The target was a YdhG-like domain-containing protein from Oceanobacillus. Its binding site brought together the N-terminal loop, a nearby helical region, and a loop from further along the chain.

Target sequence: MASKLTFETIDEYISQFPNDIQEKLNTLRAIIKDAAPAAQEKISYQMPTFALKGNLIHFAAYKHHIGLYPGASGVAAFEKELAGYKTSKGTVQIPIEEQLPSELIGKIVKFKVDENMNKAEARRKR

The binder was a nanobody that started from this sequence: QVQLQESGGGLVQAGGSLRLSCAASGNTDSLFLMGWYRQAPGKEREFVAAISYNGKATYADSVKGRFTISRDNAKNTVYLQMNSLKPEDTAVYYCASALGSYWGQGTQVTVSS

The predicted pose of the binder on its target:
């Protein structure tokens, strides 16, 4: 099915937004790449996704915030550092007007890389 | 939740014009890329046109040059101007958001010969 209301790449996803949001999303994309240089870009759940031995993190833009989706483990592991943000089980909301917390995002991504590597090793030992 | 409401459909003779509107209401926080699909009887739903928040448009080959998509972001409304209509354009037209998560109920466009 050919569909123009879905995205196949992160570039396509980003292109739908106003220029200031595009700049913020490209900054976020770069932070994640720096933290996980071996990760692959893709679209999952119709959102930008980085993957390395499974999904690491998803992200999306909204009019008033950036949504980060490191999953339940990522939110739980950084509960203290995320205390100033609106969170739920697997999600973090970063207000669109705020500077991205580059160091914290990097730490979360590196945590998810380690988690995925451990899960992949466990699956091979059956 | 988001509601998408189409209007402007109807019966028109070939060569005529119609303008469809799609008004969005509710939590419109995620409504950026929007567009139109259509479904003729017995066929699968097909892409017609899409428009980015900045106003960049993409069209299916079958409607290029005849249809124009536009938007008014202040009103959360997307429009489809349909000119030089053909019987083959007869379908239910659906407004949709990106990701296919929100769809309108559809508006019937019937083009008579």
């Amino acid at each position: 099915m050919a569909s123009k209301l879905t995205f196949e790449t992160i570039d396509e996803y980003i292109s739908q937004f106003p220029n200031d949001i595009q700049e913020k999303l490209n900054t976020l994309r770069a932070i994640i790449k720096d933290a996980a240089p071996a990760a692959q870009e893709k679209i999952s759940y119709q959102m930008p996704t980085f993957a390395l031995k499974g999904n690491l993190i998803h992200f999306a833009a909204y009019k008033h915030h950036i949504g980060l989706y490191p999953g339940a483990s990522g939110v739980a592991a950084f509960e203290k550092e995320l205390a100033g943000y609106k969170t739920s089980k697997g999600t973090v909301q970063i207000p669109i007007e705020e500077q991205l917390p580059s160091e914290l995002i990097g730490k979360i991504v590196k945590f998810k890389v380690d988690e995925n590597m451990n899960k992949a090793e466990a699956r091979r030992k059956r | 939740q988001v509601q998408l409401q189409e209007s402007g459909g109807g019966l028109v003779q070939a060569g005529g014009s119609l303008r469809l509107s799609c008004a969005a209401s509710g939590n419109t926080d995620s409504l950026f890329l929007m567009g139109w699909y259509r479904q003729a009887p017995g066929k699968e739903r097909e892409f017609v046109a899409a428009i980015s928040y900045n106003g960049k448009a993409t069209y299916a080959d079958s409607v290029k040059g005849r249809f124009t998509i536009s938007r008014d972001n202040a009103k959360n409304t997307v429009y489809l101007q349909m000119n030089s209509l053909k019987p083959e354009d007869t379908a239910v037209y659906y407004c949709a958001s990106a990701l296919g998560s929100y769809w309108g109920q559809g508006t019937q466009v019937t083009v008579s010969s």

Every structure and outcome described here was computed, not measured in an experiment. Residues are numbered sequentially along each chain, not by an antibody scheme.

In the starting model, the nanobody's first binding loop, CDR1, placed Phe32 among target Gln16, Phe17, Pro18, Ile21, Tyr62 and Lys63. CDR2 ran alongside target Gln16 to Pro18, CDR3 met target Leu5, Phe7 and Gln46, and framework residues Tyr37 and Phe47 rested on the target's N-terminal loop. Each trial mutated the best nanobody so far, the parent sequence, and was compared with it.

With Asn54→Ser + Ala98→Ser installed in the first trial, the nanobody was predicted to be a far poorer binder. Asn54 in CDR2 had hydrogen-bonded to the backbone of target Phe17, while Ala98 in CDR3 had sat against target Leu5 and Phe7. The variant could not be placed reliably on the target. Serine may have been too short at one position or too polar at the other, but the pair left those explanations unresolved.

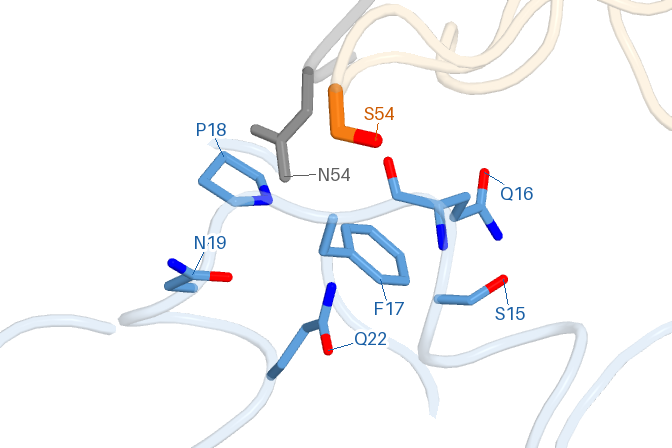
Asn54→Ser is shown with the old side chain in gray, the new one in orange, and target residues, including Phe17 and Asn19, in blue. Throughout, dashed lines are the polar contacts of just the one model drawn; a bond that most other predictions lack is treated as absent in the text.

After Phe32→Trp + Ala98→Leu, the predicted affinity was much lower. Binder Phe32 had occupied the largely hydrophobic patch around target Phe17, Ile21 and Tyr62, and binder Ala98 had offered only a methyl group to target Leu5 and Phe7. No convincing complex emerged. Both replacements were hydrophobic but bulkier, which suggested crowding at one site or both.

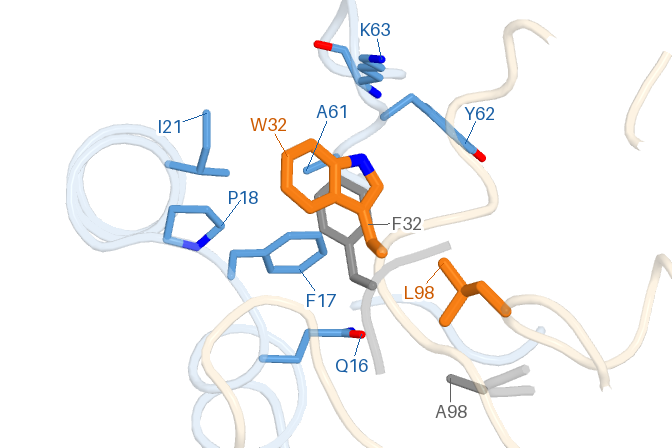
Phe32→Trp + Ala98→Leu, with target residues including Phe17, Pro18, Ile21 and Tyr62.

Where Ser30→Arg + Leu33→Met was made in CDR1, the modelled affinity climbed sharply. Arg30 leaned on target Tyr62, as serine had. Met33 kept leucine's contacts with target Leu5 and Gln16 and its backbone hydrogen bond to Gln16, but let go of target Phe7. Elsewhere, binder Leu99 gained contact with target Phe17. Arginine can lie favorably against an aromatic ring, and flexible methionine may have let the neighboring loops settle, though neither mutation could be credited alone. This variant became the parent sequence.

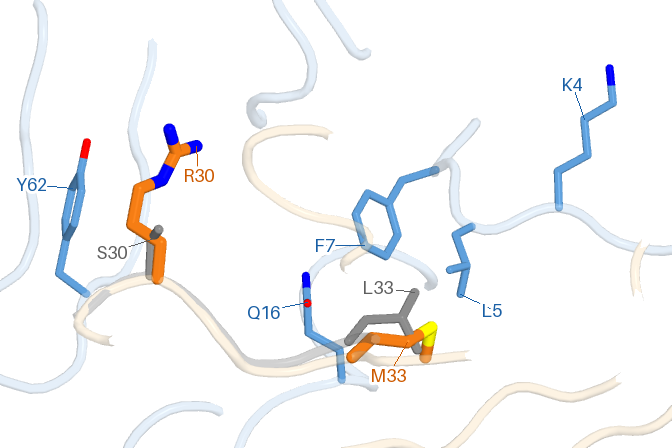
Ser30→Arg + Leu33→Met, with target Leu5, Phe7, Gln16 and Tyr62.

With Met34→Leu + Leu99→Gln in place, the nanobody was expected to bind far less well. Position 34 in CDR1 only grazed target Leu5 with either side chain. In CDR3, Leu99 had lain against target Gln16 and Phe17, whereas Gln99 met target Phe7 and Gln46 and formed backbone-mediated hydrogen bonds with both and with Leu5. Binder Met33 gained target Phe7, and binder Ala50 gained target Leu5 as Ala98 lost it. The new hydrogen bonds apparently did not compensate for the rearranged hydrophobic packing.

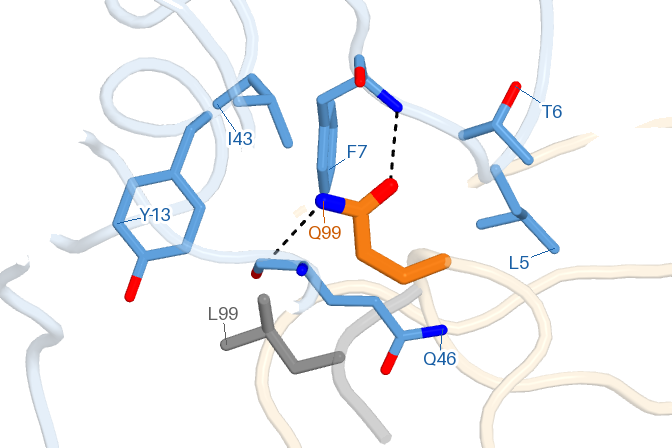
Leu99→Gln near target Leu5, Phe7 and Gln46, with the old binder overlaid on the new pose.

After Ser97→Tyr + Leu99→Phe, both in CDR3, the computed affinity was far lower. Ser97 had made no stable contact, while Leu99 had touched target Gln16 and Phe17. The variant had no dependable binding orientation, perhaps because the loop could not accommodate the added aromatic bulk.

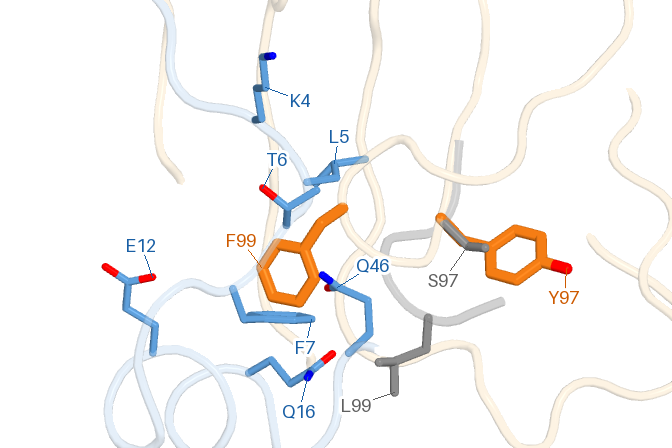
Ser97→Tyr + Leu99→Phe overlaid on the parent's pose, near target Leu5, Phe7, Gln16 and Gln46.

Where Gly35→Val was introduced, predicted affinity fell steeply. This glycine, at the end of CDR1, had merely brushed target Leu5, yet replacing it left the binding mode uncertain. Having no side chain, glycine fits spaces and backbone shapes that other residues cannot, so branched valine may simply have lacked room.

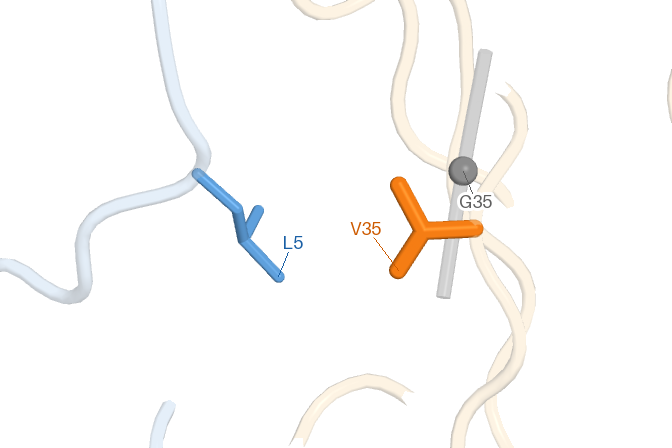
Gly35→Val beside target Leu5.

With Thr28→Lys + Leu31→Asp installed in CDR1, the model pointed to a greatly inferior binder. The backbone of Thr28 had hydrogen-bonded to target Lys63, which Leu31 touched only lightly. A new lysine might have been repelled by that positive charge, or aspartate might have unsettled the loop, but there was no trustworthy complex in which to check.

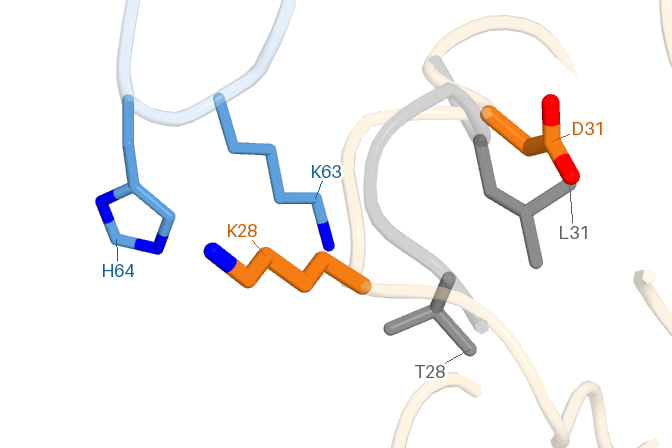
Thr28→Lys + Leu31→Asp superimposed on the parent's pose, with target Lys63 and His64.

After Met33→Ala + Leu99→Asn, the expected affinity was much weaker. Binder Met33 had covered target Leu5 and Gln16, and binder Leu99 had covered target Gln16 and Phe17. The variant found no well-defined position on the target. Shortening one side chain and making the other polar plausibly removed too much hydrophobic surface from this shared patch.

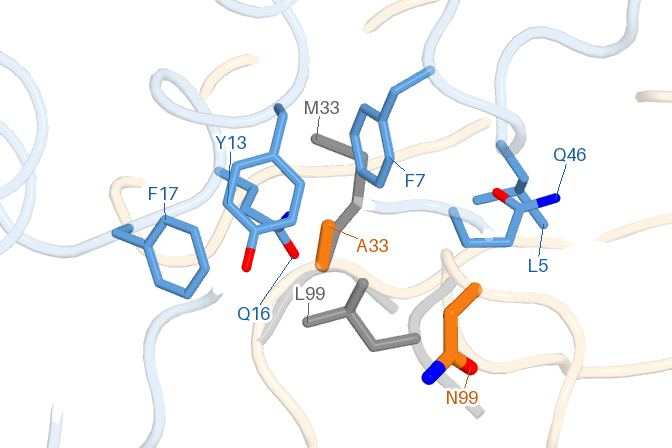
Met33→Ala + Leu99→Asn, with target Leu5, Phe7, Gln16 and Phe17.

Where Met33→Trp + Gly35→Arg was made, the modelled affinity dropped a long way. Both CDR1 positions had been near target Leu5, with Met33 also hydrogen-bonding through its backbone to target Gln16. The new contacts could not be established. A rigid indole in place of methionine, or a long charged chain in place of glycine, could have overfilled the space.

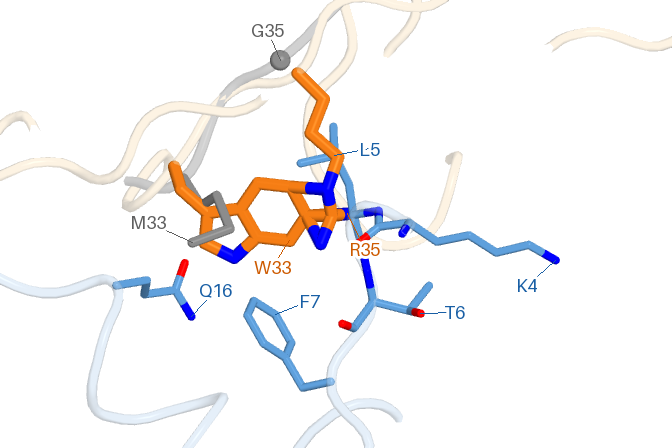
Met33→Trp + Gly35→Arg laid over the parent's pose, near target Leu5, Phe7 and Gln16.

With Ala96→Leu as its only mutation, the nanobody was predicted to bind much more poorly. Ala96, at the base of CDR3, had made only glancing contact with target Leu5, and the leucine variant gave no credible complex. As at binder position 35, a small residue seemed to matter for the room it left.

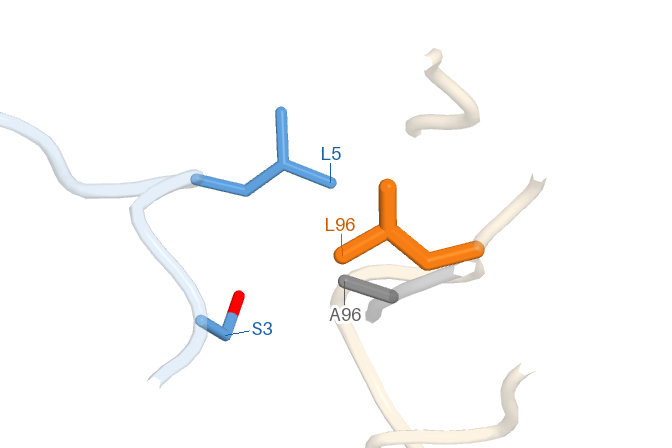
Ala96→Leu, with target Ser3 and Leu5.

After Met34→Leu + Ala98→Pro, the computed affinity was greatly reduced. Binder Met34 had scarcely reached target Leu5, whereas Ala98 had nestled against target Leu5 and Phe7. The variant's placement was unresolved. Proline restricts the backbone and may have distorted CDR3, although Met34→Leu had now appeared in two unfavorable pairs and could not be assumed harmless.

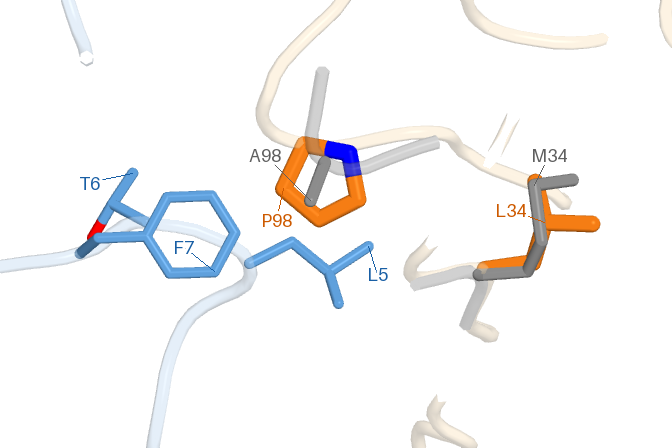
Met34→Leu + Ala98→Pro overlaid on the parent's pose, with target Leu5, Thr6 and Phe7.

Where Tyr53→Phe was made in CDR2, predicted affinity was roughly preserved. Phe53 kept the backbone-to-backbone hydrogen bond with target Gln16 and the contact with Pro18, and also touched target Phe17. Tyrosine's hydroxyl therefore looked dispensable, with the ring and main chain doing the work. Without a clear gain, the mutation was not carried forward.

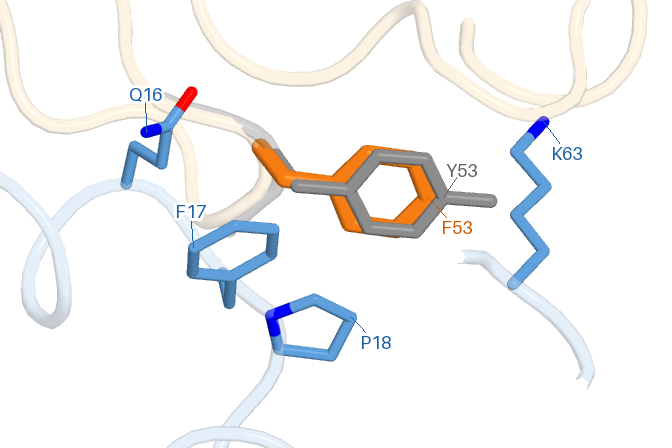
Tyr53→Phe, with target Gln16, Phe17, Pro18 and Lys63.

With Thr28→Asp + Ser52→Tyr installed, the nanobody was modelled as a far weaker binder. Thr28 had offered a backbone hydrogen bond to target Lys63, and Ser52 in CDR2 had sat against target Gln16. No reliable arrangement was found for the variant. Aspartate near a lysine looks attractive, but any benefit may have been outweighed by a disturbed CDR1 or by tyrosine's bulk in a serine-sized space.

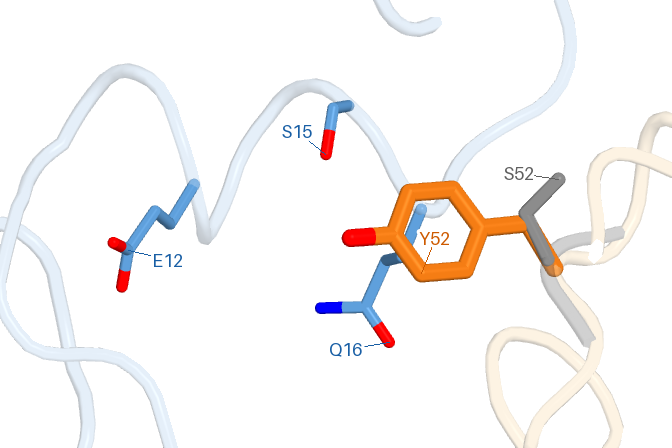
Ser52→Tyr superimposed on the parent's pose, near target Glu12, Ser15 and Gln16.

After Leu31→Tyr in CDR1, the predicted affinity was higher. Leu31 had just skimmed target Lys63, and Tyr31 made no persistent target contact. Meanwhile, binder Met33 regained target Phe7, and binder Thr28 lost its hydrogen bond to target Lys63. The tyrosine's own contacts did not explain the gain, which may have come from a change in how the loop sat. This variant became the parent sequence.

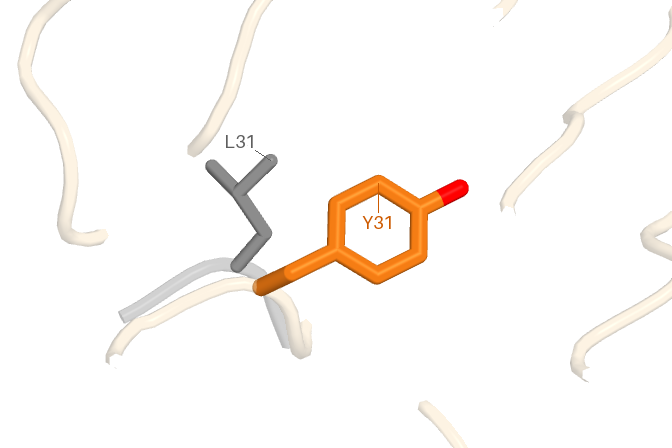
Leu31→Tyr, with no target residue near enough to be drawn.

Where Gly35→Asn was introduced, the computed affinity slipped badly. Asn35 pressed on target Leu5, which glycine had hardly reached, and binder Trp103 picked up target Ser3. However, binder Met33 lost its backbone hydrogen bond to target Gln16, and framework Phe47 left target Lys4. The added side chain seemed to make its own contact at the cost of shifting the surrounding interface.

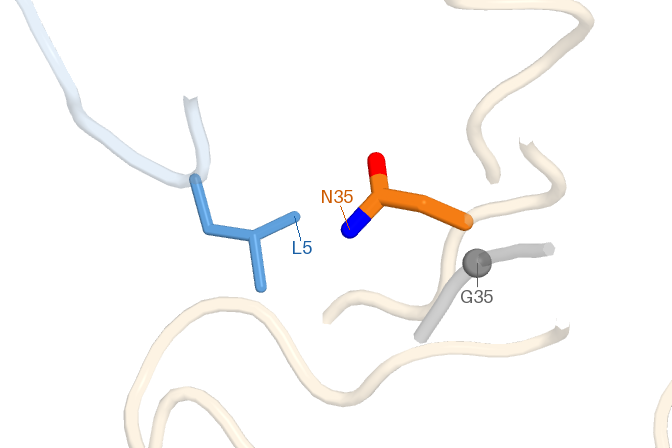
Gly35→Asn next to target Leu5.

With Ser52→Phe + Tyr53→Leu in CDR2, the nanobody was expected to be a much worse binder. Ser52 had abutted target Gln16, while Tyr53 had hydrogen-bonded to that residue's backbone and rested on target Phe17 and Pro18. The variant's docking was uncertain. Adding a ring at position 52, or removing one at 53, may have spoiled this close backbone approach.

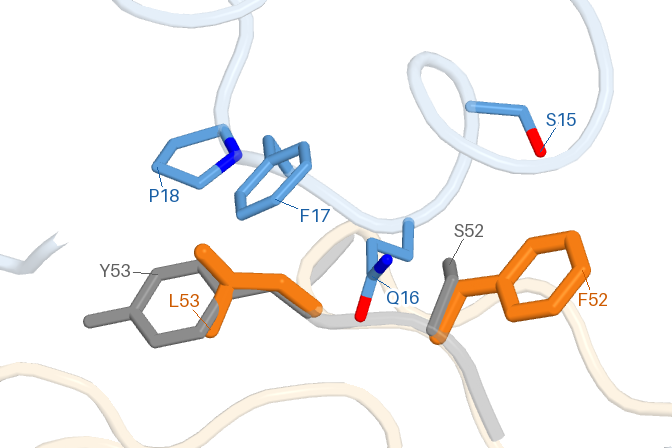
Ser52→Phe + Tyr53→Leu laid over the parent's pose, alongside target Ser15 to Pro18.

After Phe32→Leu + Gly35→Ala, the modelled affinity was far lower. Binder Phe32 had bridged the target's Gln16–Ile21 stretch and its Tyr62–Lys63 loop, and binder Gly35 had lain at the edge of target Leu5. No secure binding mode remained. Leucine may have underfilled the ring's space, or even a methyl group may have been too much at position 35.

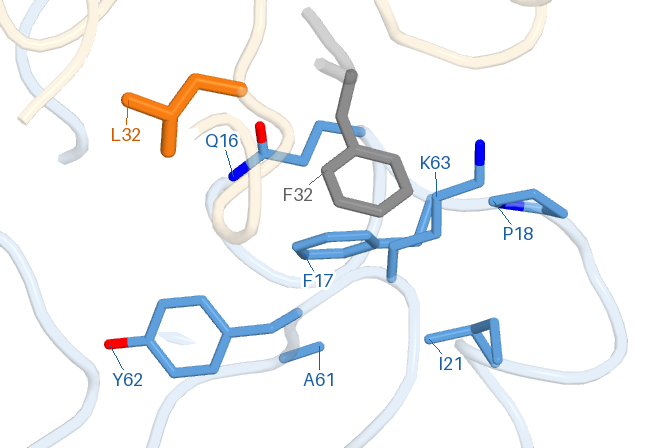
Phe32→Leu among target Phe17, Pro18, Ile21, Tyr62 and Lys63.

The best design overall carried Ser30→Arg + Leu31→Tyr + Leu33→Met, all in CDR1. It had a confidently modelled interface and was predicted to bind far better than the starting nanobody.

Final sequence: QVQLQESGGGLVQAGGSLRLSCAASGNTDRYFMMGWYRQAPGKEREFVAAISYNGKATYADSVKGRFTISRDNAKNTVYLQMNSLKPEDTAVYYCASALGSYWGQGTQVTVSS

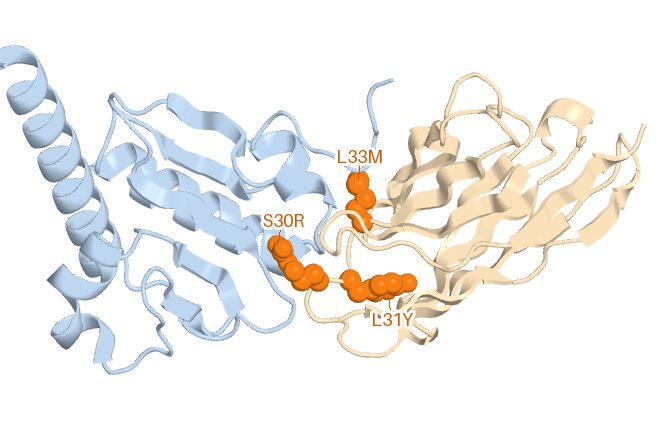
The whole final complex, with the target in pale blue, the binder in pale orange, and side chains that differ from the start as orange spheres.

The predictions favored a binder that combined hydrophobic packing with backbone hydrogen bonds. Binder Phe32 supplied an aromatic ring between target Pro18, Ile21 and Tyr62, while flexible Met33, small Ala98 and aliphatic Leu99 together covered target Leu5, Phe7, Gln16 and Phe17. Hydrogen bonds tied binder Asp29 to target Lys63, Met33 and Tyr53 to target Gln16, Asn54 to target Phe17 and Asn19, and Tyr37 to target Ser3. In the binder, either tyrosine or phenylalanine served at position 53, tyrosine was preferred to leucine at 31, and Arg30 was favored together with Met33.

The clearest things to avoid, according to the predictions, were a side chain at binder Gly35 and extra bulk at Ala96, both near target Leu5. Paired mutations also argued, less directly, against enlarging binder Ser52 or Ala98, replacing Phe32, or making Leu99 polar or aromatic. Overall, the models favored well-fitted nonpolar side chains on this target's hydrophobic patches, with small residues kept wherever space appeared tight.